# Nanobody mutations against a NUDIX domain-containing protein

The target was a NUDIX domain-containing protein from Erysipelotrichia, or possibly one domain of it.

Target sequence: MDKKQFYDFVVKMQAIAKIGLLYSKDEYALENYQQINNLSNIMLESFMDVKFDRPNYFQRSVYPTPNVSVRTVIFNNEGHLLLVQESKTGTYSLPGGWCDLYDSPSEAAKAEVSQEAGLDIDIIRLAGVINHTPHTAVPEYVIIFEGKAKSVFYNHSHETIDVGYFPLESLPPLSRKLQEDEFYRIVEAVQKTKTIFD

Starting nanobody, numbered sequentially along the chain: QVQLQESGGGLVQAGGSLRLSCAASGSSFRFHIMGWYRQAPGKQRELVAAIKDSGSTNYANSVKGRFTISRDNAANTVYLQMNSLKPEDTAVYYCNVKVISENGVSFFYWGQGTQVTVSS

Predicted complex (target, then binder):
């Protein structure tokens, strides 16, 4: 096991323990998750040959902030909008999802389009940031990009039923991941080359 | 232009069964996905089941194990066998098709809807 593999393993163990601390209600399980979290810090100190004798990323309580997600608006040359159909609801949405740890927002946007639509894109511009928090149980900011396809469609994630370009006058049933007014606000902003924010 | 003809709705007692069918017709299109959505009063239209021309299926979690979708590609007809019906299944059921034009553009067509009512 090389140093990168060891570090990644310990960080994953700590993440599992922190998730357990967040969602478990059993006191015995909470004690075990706390012990795993503490041991992970000891292992990181030993591995890095340092002491955590000041506030640091691994030991601090993280102040809760809104989660960050990305959505990408992609039109083909004829002005048709790229949408993906999710298997859970059968509704269509702009490709996107949670911004992964360690990805920049634009890297996350490209990755979501690749995974959900089976399509490589260029990010053309930031189209906006909206506050989706009022519409979810999970506080959320949505970063909006304009993208342009640079490949043909290839295989997409099993969570996607369908991918297609749709005329704006004949859209399929839209997901509630964005409110209807949020969706049209975003699409119009890209059409008109405007930047929107909350 | 695609035309959709639905049949098979009605009133049934809880625990009963119904079979919906929907025949699609129209020139020059590939019927890529055929399926059923439903809408209860005051709720958003939701997917019930979908089946691709490949035979690949997708079901809403609420109907898995109770409903079965199938299609006859030669007749462009989709079927929904609904077993072990519950009052929560009461809704207008809409047949839909997604077609792909020769230019690669997707179009979504809806049937008129058929009422399914499950009494307790």
């Amino acid at each position: 096991m090389d140093k990168k593999q060891f570090y990644d393993f310990v960080v994953k163990m700590q993440a599992i323990a922190k998730i357990g601390l967040l969602y478990s209600k059993d006191e015995y399980a909470l004690e075990n998750y706390q012990q795993i979290n503490n041991l992970s810090n000891i292992m990181l100190e030993s591995f890095m040959d340092v002491k955590f004798d000041r506030p640091n990323y691994f030991q601090r309580s993280v102040y809760p902030t809104p989660n960050v997600s990305v959505r990408t608006v992609i039109f083909n040359n004829e002005g048709h909008l790229l949408l993906v159909q999710e298997s859970k609801t059968g509704t269509y949405s702009l490709p996107g999802g949670w911004c992964d740890l360690y990805d920049s927002p634009s890297e996350a946007a490209k990755a979501e389009v690749s995974q959900e639509a089976g399509l490589d894109i260029d990010i053309i511009r930031l189209a906006g940031v909206i506050n989706h928090t009022p519409h979810t149980a999970v506080p959320e900011y949505v970063i909006i990009f304009e993208g342009k396809a640079k490949s043909v469609f290839y295989n997409h994630s099993h969570e996607t039923i369908d991918v297609g370009y749709f005329p704006l006058e004949s859209l399929p049933p839209l997901s509630r991941k964005l409110q209807e007014d949020e969706f049209y606000r975003i699409v119009e902003a890209v059409q008109k080359t405007k930047t929107i924010f909350d | 232009q695609v035309q959709l003809q639905e049949s098979g709705g009605g009133l049934v007692q809880a625990g009963g069964s119904l079979r919906l069918s929907c025949a699609a017709s129209g020139s020059s299109f590939r019927f890529h996905i055929m399926g059923w959505y439903r809408q209860a009063p005051g709720k958003q239209r939701e997917l019930v089941a979908a089946i691709k021309d490949s035979g690949s299926t997708n079901y809403a979690n609420s109907v898995k194990g109770r409903f079965t979708i199938s299609r006859d590609n030669a007749a462009n007809t989709v079927y929904l066998q609904m077993n072990s019906l519950k009052p929560e299944d009461t809704a207008v059921y809409y047949c839909n098709v997604k077609v792909i034009s020769e230019n690669g553009v997707s179009f979504f067509y809806w049937g008129q809807g058929t009422q399914v009512t499950v009494s307790s």

All structures and binding outcomes below were predicted by modeling, and none was measured.

## CDR3 beside target Y165 and P167

Step 1 introduced S106L into CDR3 of the starting design, the first incumbent. Binder S106 had formed a backbone-to-backbone hydrogen bond with target Y165 and rested against target F166. The prediction was that S106L, if tested, would come out far behind the incumbent. The variant could not be placed on the target reliably, and it was discarded. A larger side chain may be hard to accommodate where the two backbones approach so closely.

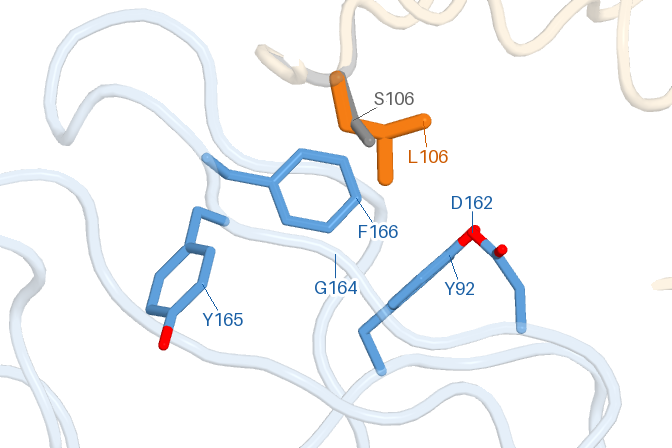
S106L, overlaid on the earlier design's pose, is shown near target G164, Y165 and F166, with the old side chain gray, the new one orange and target residues blue. Dashes in these pictures mark polar contacts in a single prediction; some don't hold up in repeat predictions, and the text doesn't count them.

Step 2 combined N58Y/V105Y/F108L. In CDR2, binder N58 had hydrogen-bonded to the backbone of target S87 and touched target S87 and I161. In CDR3, V105 had lain against target H80 and P167, and F108 against target Y92, P172 and P173. The combination made predicted binding weaker and was dropped. No dependable binding geometry emerged, and the loss could not be assigned to any one mutation.

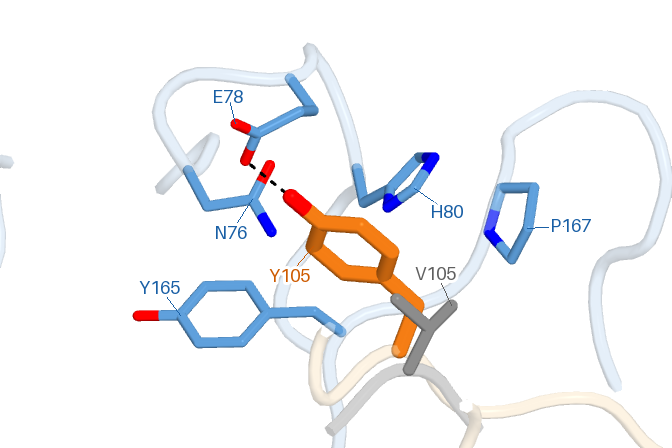
V105Y is shown with target N76, E78, H80, Y165 and P167.

Step 3 made S106T, again replacing the serine that paired with the backbone of target Y165 and touched target F166. According to the structural model, this greatly decreased binding, so serine was retained. The variant's position on the target was uncertain. Threonine keeps the hydroxyl and adds only a methyl group, which suggests that even a small branch close to the backbone was unwelcome here.

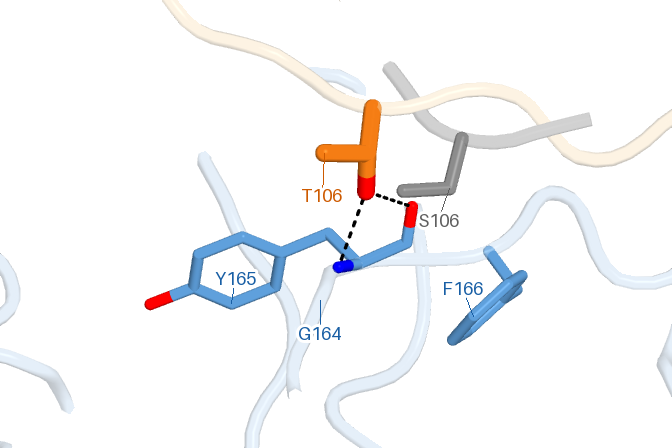
S106T is shown with target G164, Y165 and F166.

Step 4 applied V105E to the binder valine that sat against target H80 and P167. In a test, the variant would be expected to trail the incumbent, and it was not kept. Its contacts could not be established. Glutamate is longer than valine and would bring a negative charge near target E78, and either property might have been unfavorable.

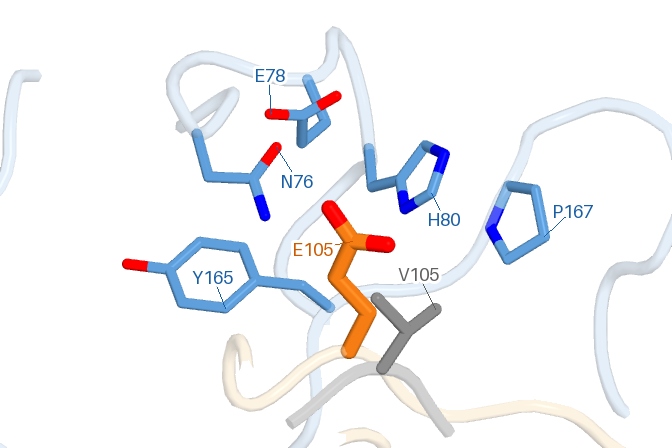
V105E is shown beside target N76, E78, H80, Y165 and P167.

## The contacts around target I161 and D162

Step 5 combined N58H/K98R/V105T. Binder N58 had contacted target S87 and I161, and V105 had contacted target H80 and P167. K98, in CDR3, had lain against target D162 and formed a salt bridge with it. Predicted binding was about the same, and the incumbent stayed. Binder H58 and T105 reproduced the contacts of the residues they replaced. R98 preserved the salt bridge, reached target F166 and hydrogen-bonded to the backbone of target V163. These additions brought no net benefit, although opposing effects among the mutations could have canceled.

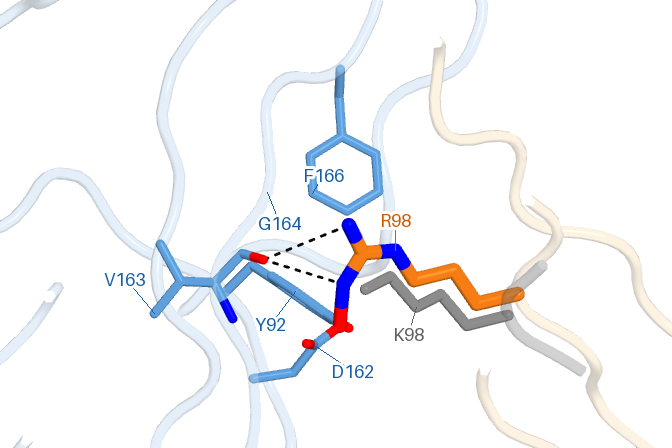
K98R is shown with target Y92, D162, V163, G164 and F166.

Step 6 made K52F in CDR2, where the binder lysine had hydrogen-bonded to the backbone of target I161 and rested against that residue. In the model, binding decreased sharply, and the mutation was rejected. No trustworthy arrangement of the complex was obtained. A phenylalanine side chain cannot donate a hydrogen bond, so losing the lysine's link to the target backbone was a plausible cause.

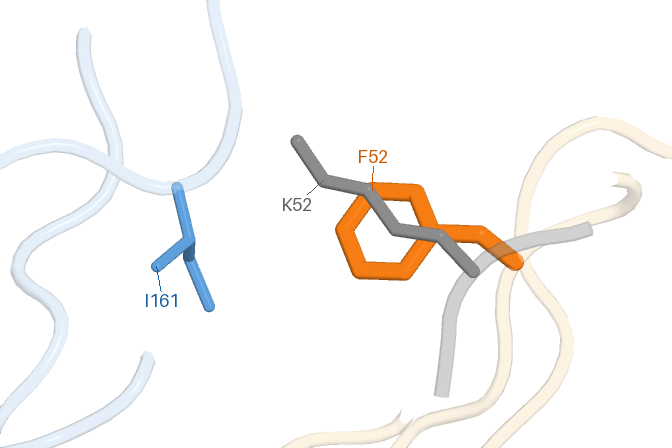
K52F is shown next to target I161.

Step 7 combined I33Y/K98R/F107Y. Binder I33, in CDR1, had touched target D162, the salt-bridge partner of K98, while F107 in CDR3 had lain against target P167. If tested, this variant would be expected to fall well behind the incumbent, and it was set aside. Its placement was unresolved. Enlarging both residues beside target D162 may have crowded that site, but F107Y could also have contributed.

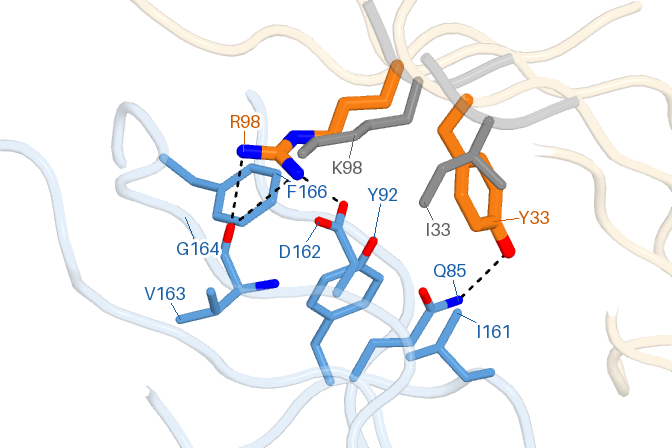
K98R and I33Y are shown with target Q85, Y92, I161, D162, V163 and F166.

## CDR3 against the target prolines

Step 8 introduced F108I. The binder phenylalanine had covered a largely nonpolar patch formed by target Y92, P172 and P173. The mutation made predicted binding much weaker and was not adopted. The model did not settle on a convincing complex. Isoleucine is also hydrophobic, so shape was the likelier problem: its shorter side chain, branched next to the backbone, may have fitted the patch poorly.

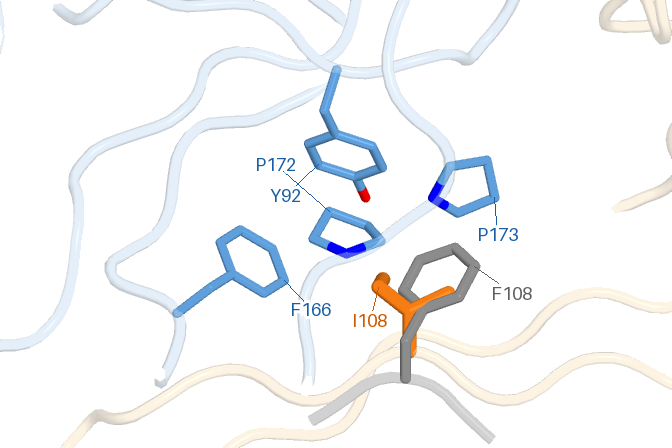
F108I is shown with target Y92, F166, P172 and P173.

Step 9 made V105L at the binder's contact with target H80 and P167. The structural model indicated a large decrease in binding, and valine remained. No reliable contacts could be read from the variant. Leucine preserves the nonpolar character but extends farther and moves the branch away from the backbone, so this site appeared to prefer a compact residue.

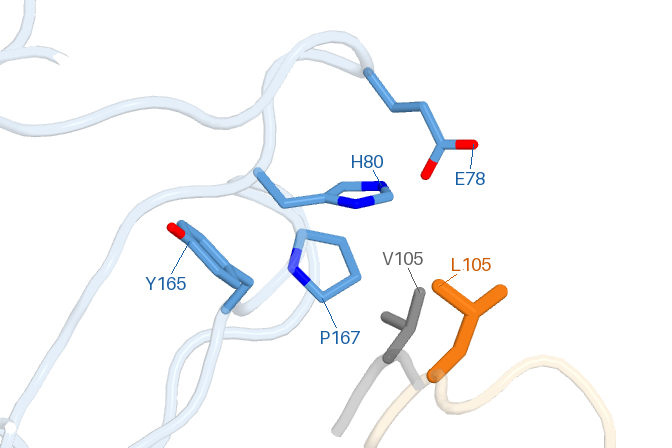
V105L, overlaid on the earlier design's pose, is shown with target E78, H80, Y165 and P167.

Step 10 applied F108M to the phenylalanine lying on target Y92, P172 and P173. The prediction placed the variant ahead of the incumbent, and it became the new incumbent. Binder M108 still touched target Y92 and P172 but no longer touched P173, so the gain did not come from contacting more residues. A flexible, unbranched side chain may have conformed to this surface better than the rigid ring or the branched isoleucine did.

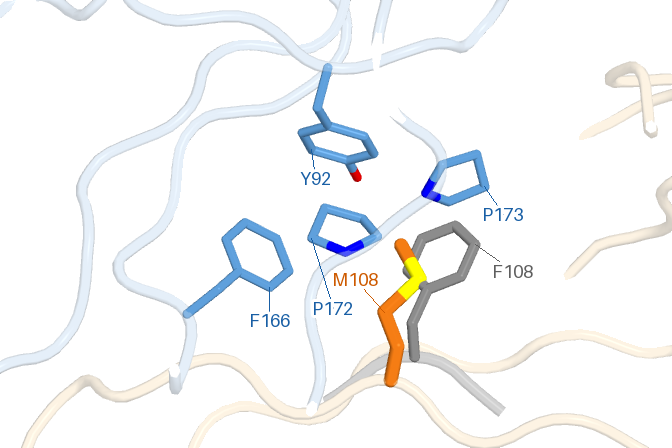
F108M is shown against target Y92, F166, P172 and P173.

## The CDR1 and CDR2 side

Step 11 added K52R/N58S/K98R to the M108 design. Binder K52 and N58 had hydrogen-bonded to the backbones of target I161 and S87, respectively, and both had touched I161. K98 had rested against target D162, formed the salt bridge and, in this incumbent, also bonded to the backbone of target V163. The mutations made computed binding far weaker and were discarded.

Binder R52 only grazed target I161 and D162, and S58 had no consistent partner. R98 kept the salt bridge and hydrogen bond but lost the close packing. Elsewhere, binder L47 gained a backbone hydrogen bond with target T89, while I33 lost contact with target D162 and Q44 lost its hydrogen bond to target R176. The loosening of CDR2 offered a likely explanation, though no mutation was isolated.

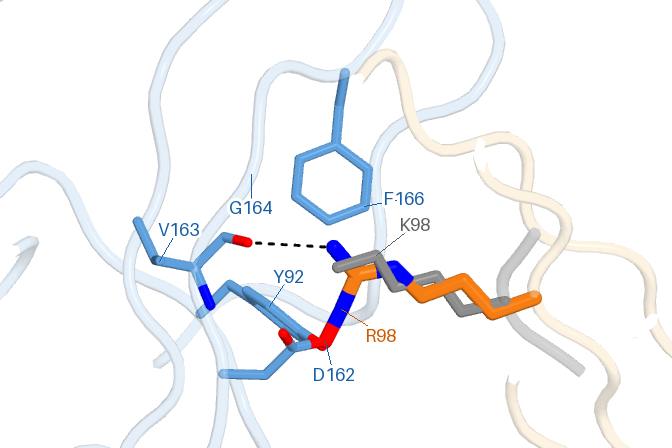
K98R is shown among target Y92, D162, V163, G164 and F166.

Step 12 combined H32Y/N58H/V105T. Binder H32, in CDR1, had only brushed target D162. N58 had bonded to the backbone of target S87 and touched I161, and V105 had rested on target H80 and P167. According to the structural model, binding increased, and all three mutations joined M108 in the new incumbent.

Binder T105 kept valine's contacts and added a hydrogen bond to target H80. Y32 remained marginal, and H58 touched target I161 without bonding to S87. Binder K52 also stopped packing against target I161. Threonine has nearly the shape of valine and offers a hydroxyl to the histidine, making it a plausible contributor, but the gain could be credited only to the set.

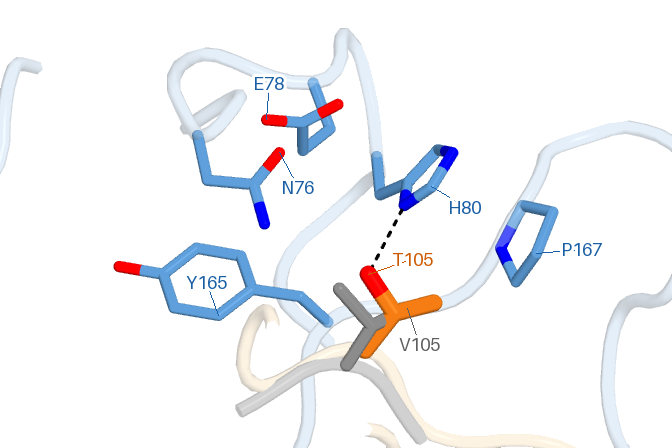
V105T is shown with target N76, E78, H80, Y165 and P167.

## The CDR3 loop and its neighbors

Step 13 combined N103F/G104R/S106T. Binder N103 and G104 had made only glancing contact with target E78 and Y165, respectively, while S106 had paired with the Y165 backbone and touched target F166. If tested, the variant would be expected to finish far behind the incumbent, which was retained.

Binder F103 lay against target E78, R104 reached target F153 and Y165, and T106 kept the serine's contacts. Binder T105 gained a hydrogen bond to target N76. Binder K98 acquired hydrogen bonds to target Q85 and Y92, but lost its packing on D162 and its bond to the V163 backbone. That rearrangement may have been costly, and S106T had already been unfavorable alone.

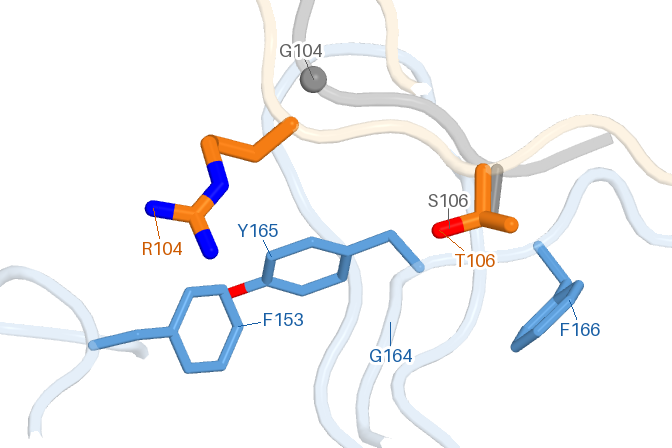
S106T and G104R are shown with target F153, G164, Y165 and F166.

Step 14 introduced Y32D/G104A/T105Y. Binder Y32 and G104 had lightly touched target D162 and Y165, respectively, and T105 had hydrogen-bonded to target H80 while resting on H80 and P167. The set made predicted binding much weaker and was rejected. The binder's orientation was uncertain. Possible causes included an aspartate near the acidic target D162, reduced backbone freedom without glycine, and a bulky ring at position 105.

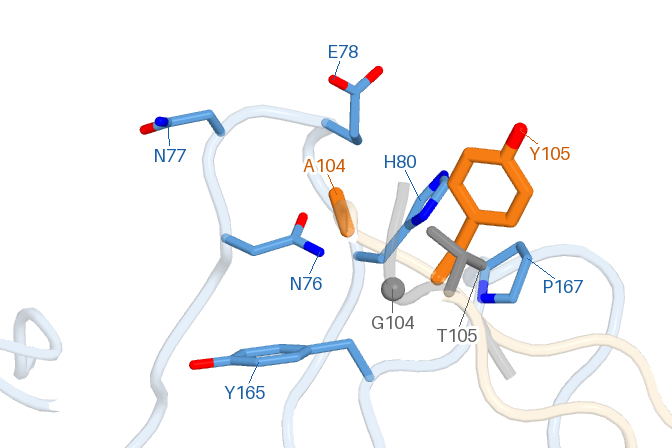
T105Y and G104A, overlaid on the earlier design's pose, are shown with target N76, E78, H80, Y165 and P167.

Step 15 made K98R alone. The binder lysine had packed and formed a salt bridge with target D162, and had hydrogen-bonded to the backbone of target V163. The model indicated a steep decrease in binding, so lysine stayed. R98 preserved those interactions and also touched target F166, while binder N103 gained a hydrogen bond to target E78. The contacts did not explain the loss. Because K98R had been part of a neutral combination in step 5, its effect may have depended on the surrounding sequence.

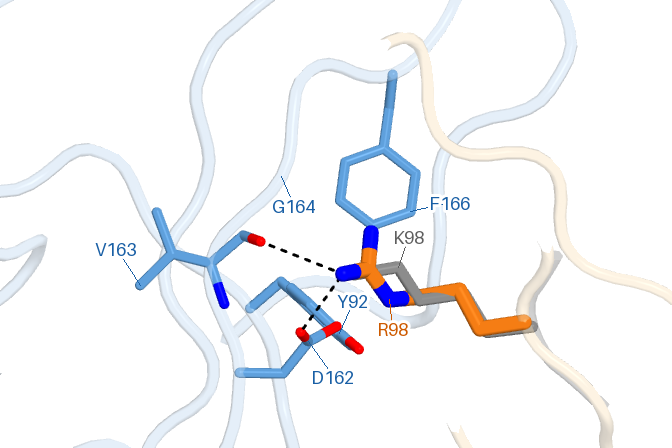
K98R is shown beside target Y92, D162, V163, G164 and F166.

Step 16 combined G104Y/S106Q/F107Y. Binder G104 had grazed target Y165, S106 had bonded to the Y165 backbone and touched target F166, and F107 had rested on target P167. The variant was predicted to rank far below the incumbent in a test and was not carried forward.

Binder Y104 lay against target F153 and Y165 and formed a backbone hydrogen bond with Y165. Q106 kept the serine's contacts and added hydrogen bonds to target D162 and the V163 backbone. Y107 stayed on target P167, and Y32 gained a hydrogen bond to target D162. As in step 13, binder K98 bonded to target Q85 and Y92 while losing its D162 packing and V163 bond. The glutamine may have competed with the lysine for these partners, although the mutations were not separated.

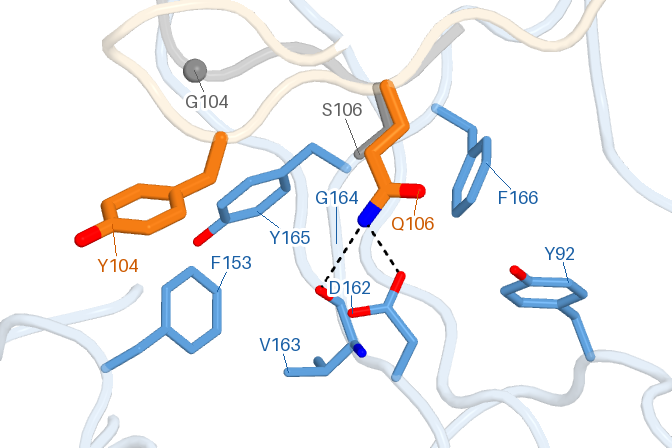
S106Q and G104Y are shown with target Y92, F153, D162, V163, Y165 and F166.

Step 17 applied N103S to the binder asparagine that had only skimmed target E78. The mutation made essentially no difference to predicted binding, and the incumbent was kept. Binder S103 and T105 both gained hydrogen bonds to target E78. Such bonds at the edge of an interface may do little more than replace bonds to water.

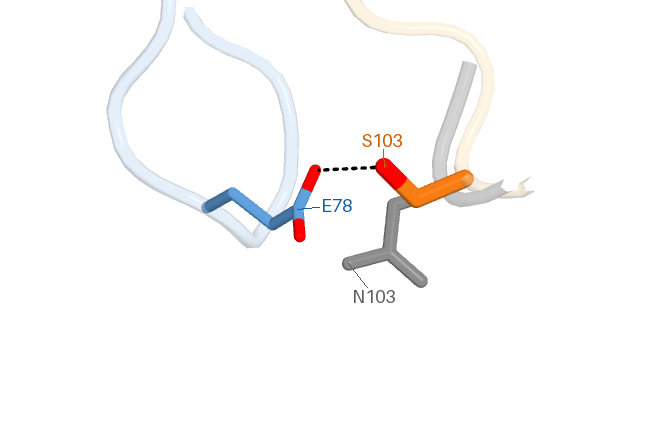
N103S is shown next to target E78.

Step 18 combined K52I/T105N/S106N. Binder K52 had hydrogen-bonded to the backbone of target I161. T105 had bonded to target H80 and touched H80 and P167, while S106 had paired with the backbone of target Y165 and touched F166. According to the structural model, binding decreased greatly, and the set was discarded. No credible complex was obtained. Removing the lysine's donor group, reshaping position 105 and enlarging position 106 could each have contributed.

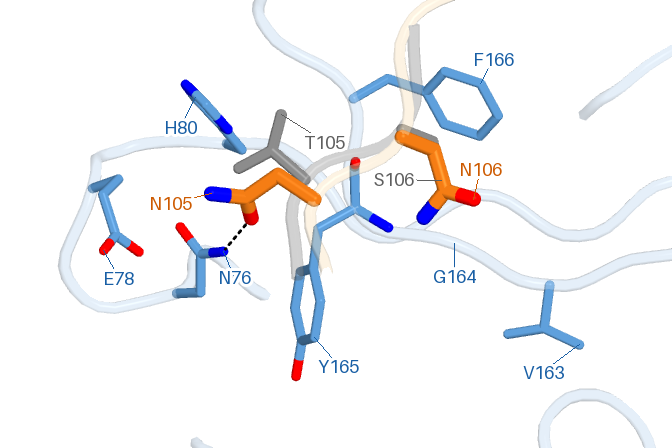
T105N and S106N are shown with target N76, E78, H80, V163, Y165 and F166.

## The resulting complex

The best design was the incumbent from step 12, carrying H32Y/N58H/V105T/F108M. It was predicted to bind far better than the starting nanobody, with moderate confidence in the modeled interface.

Final sequence: QVQLQESGGGLVQAGGSLRLSCAASGSSFRFYIMGWYRQAPGKQRELVAAIKDSGSTHYANSVKGRFTISRDNAANTVYLQMNSLKPEDTAVYYCNVKVISENGTSFMYWGQGTQVTVSS

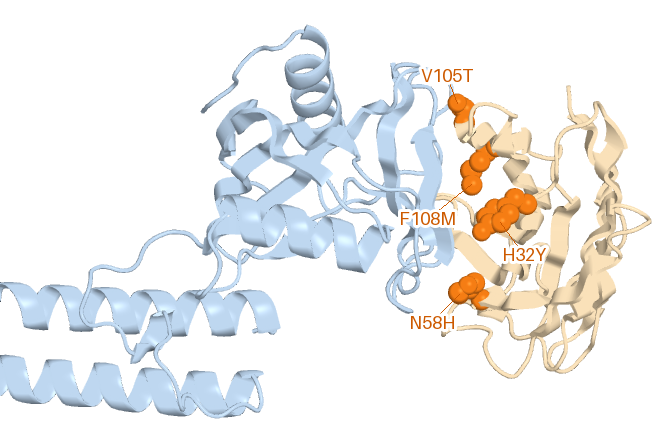
The whole final complex is shown with the target pale blue, the binder pale orange and the side chains that differ from the start as orange spheres.

## What the target wants from a binder

The predictions favored a closely fitted CDR3 along target Y165, F166 and P167. Binder position 106 was best left as serine, with its backbone bonded to target Y165, since every variant that enlarged it fared much worse. Position 105 suited a compact, branched residue, either valine or a threonine able to bond to target H80. Binder F107 supplied a ring against target P167. At position 108, flexible methionine was preferred over phenylalanine and isoleucine against target Y92 and P172.

Around target I161, D162 and V163, the predictions favored lysine at binder positions 52 and 98, providing hydrogen bonds to the target backbone and, from K98, a salt bridge to D162. Binder I33 and H58 added packing there. The framework, never mutated, completed the interface, with binder Y37 bonded to target Q85, Q44 bonded to target R176, L47 against target G90 and W110 against target P173.

The modeled outcomes argued against longer side chains at binder positions 105 and 106, nonpolar replacements for K52, isoleucine at 108, and treating arginine as interchangeable with lysine. Additional contacts were a poor guide by themselves, particularly when they came with a rearrangement of binder K98.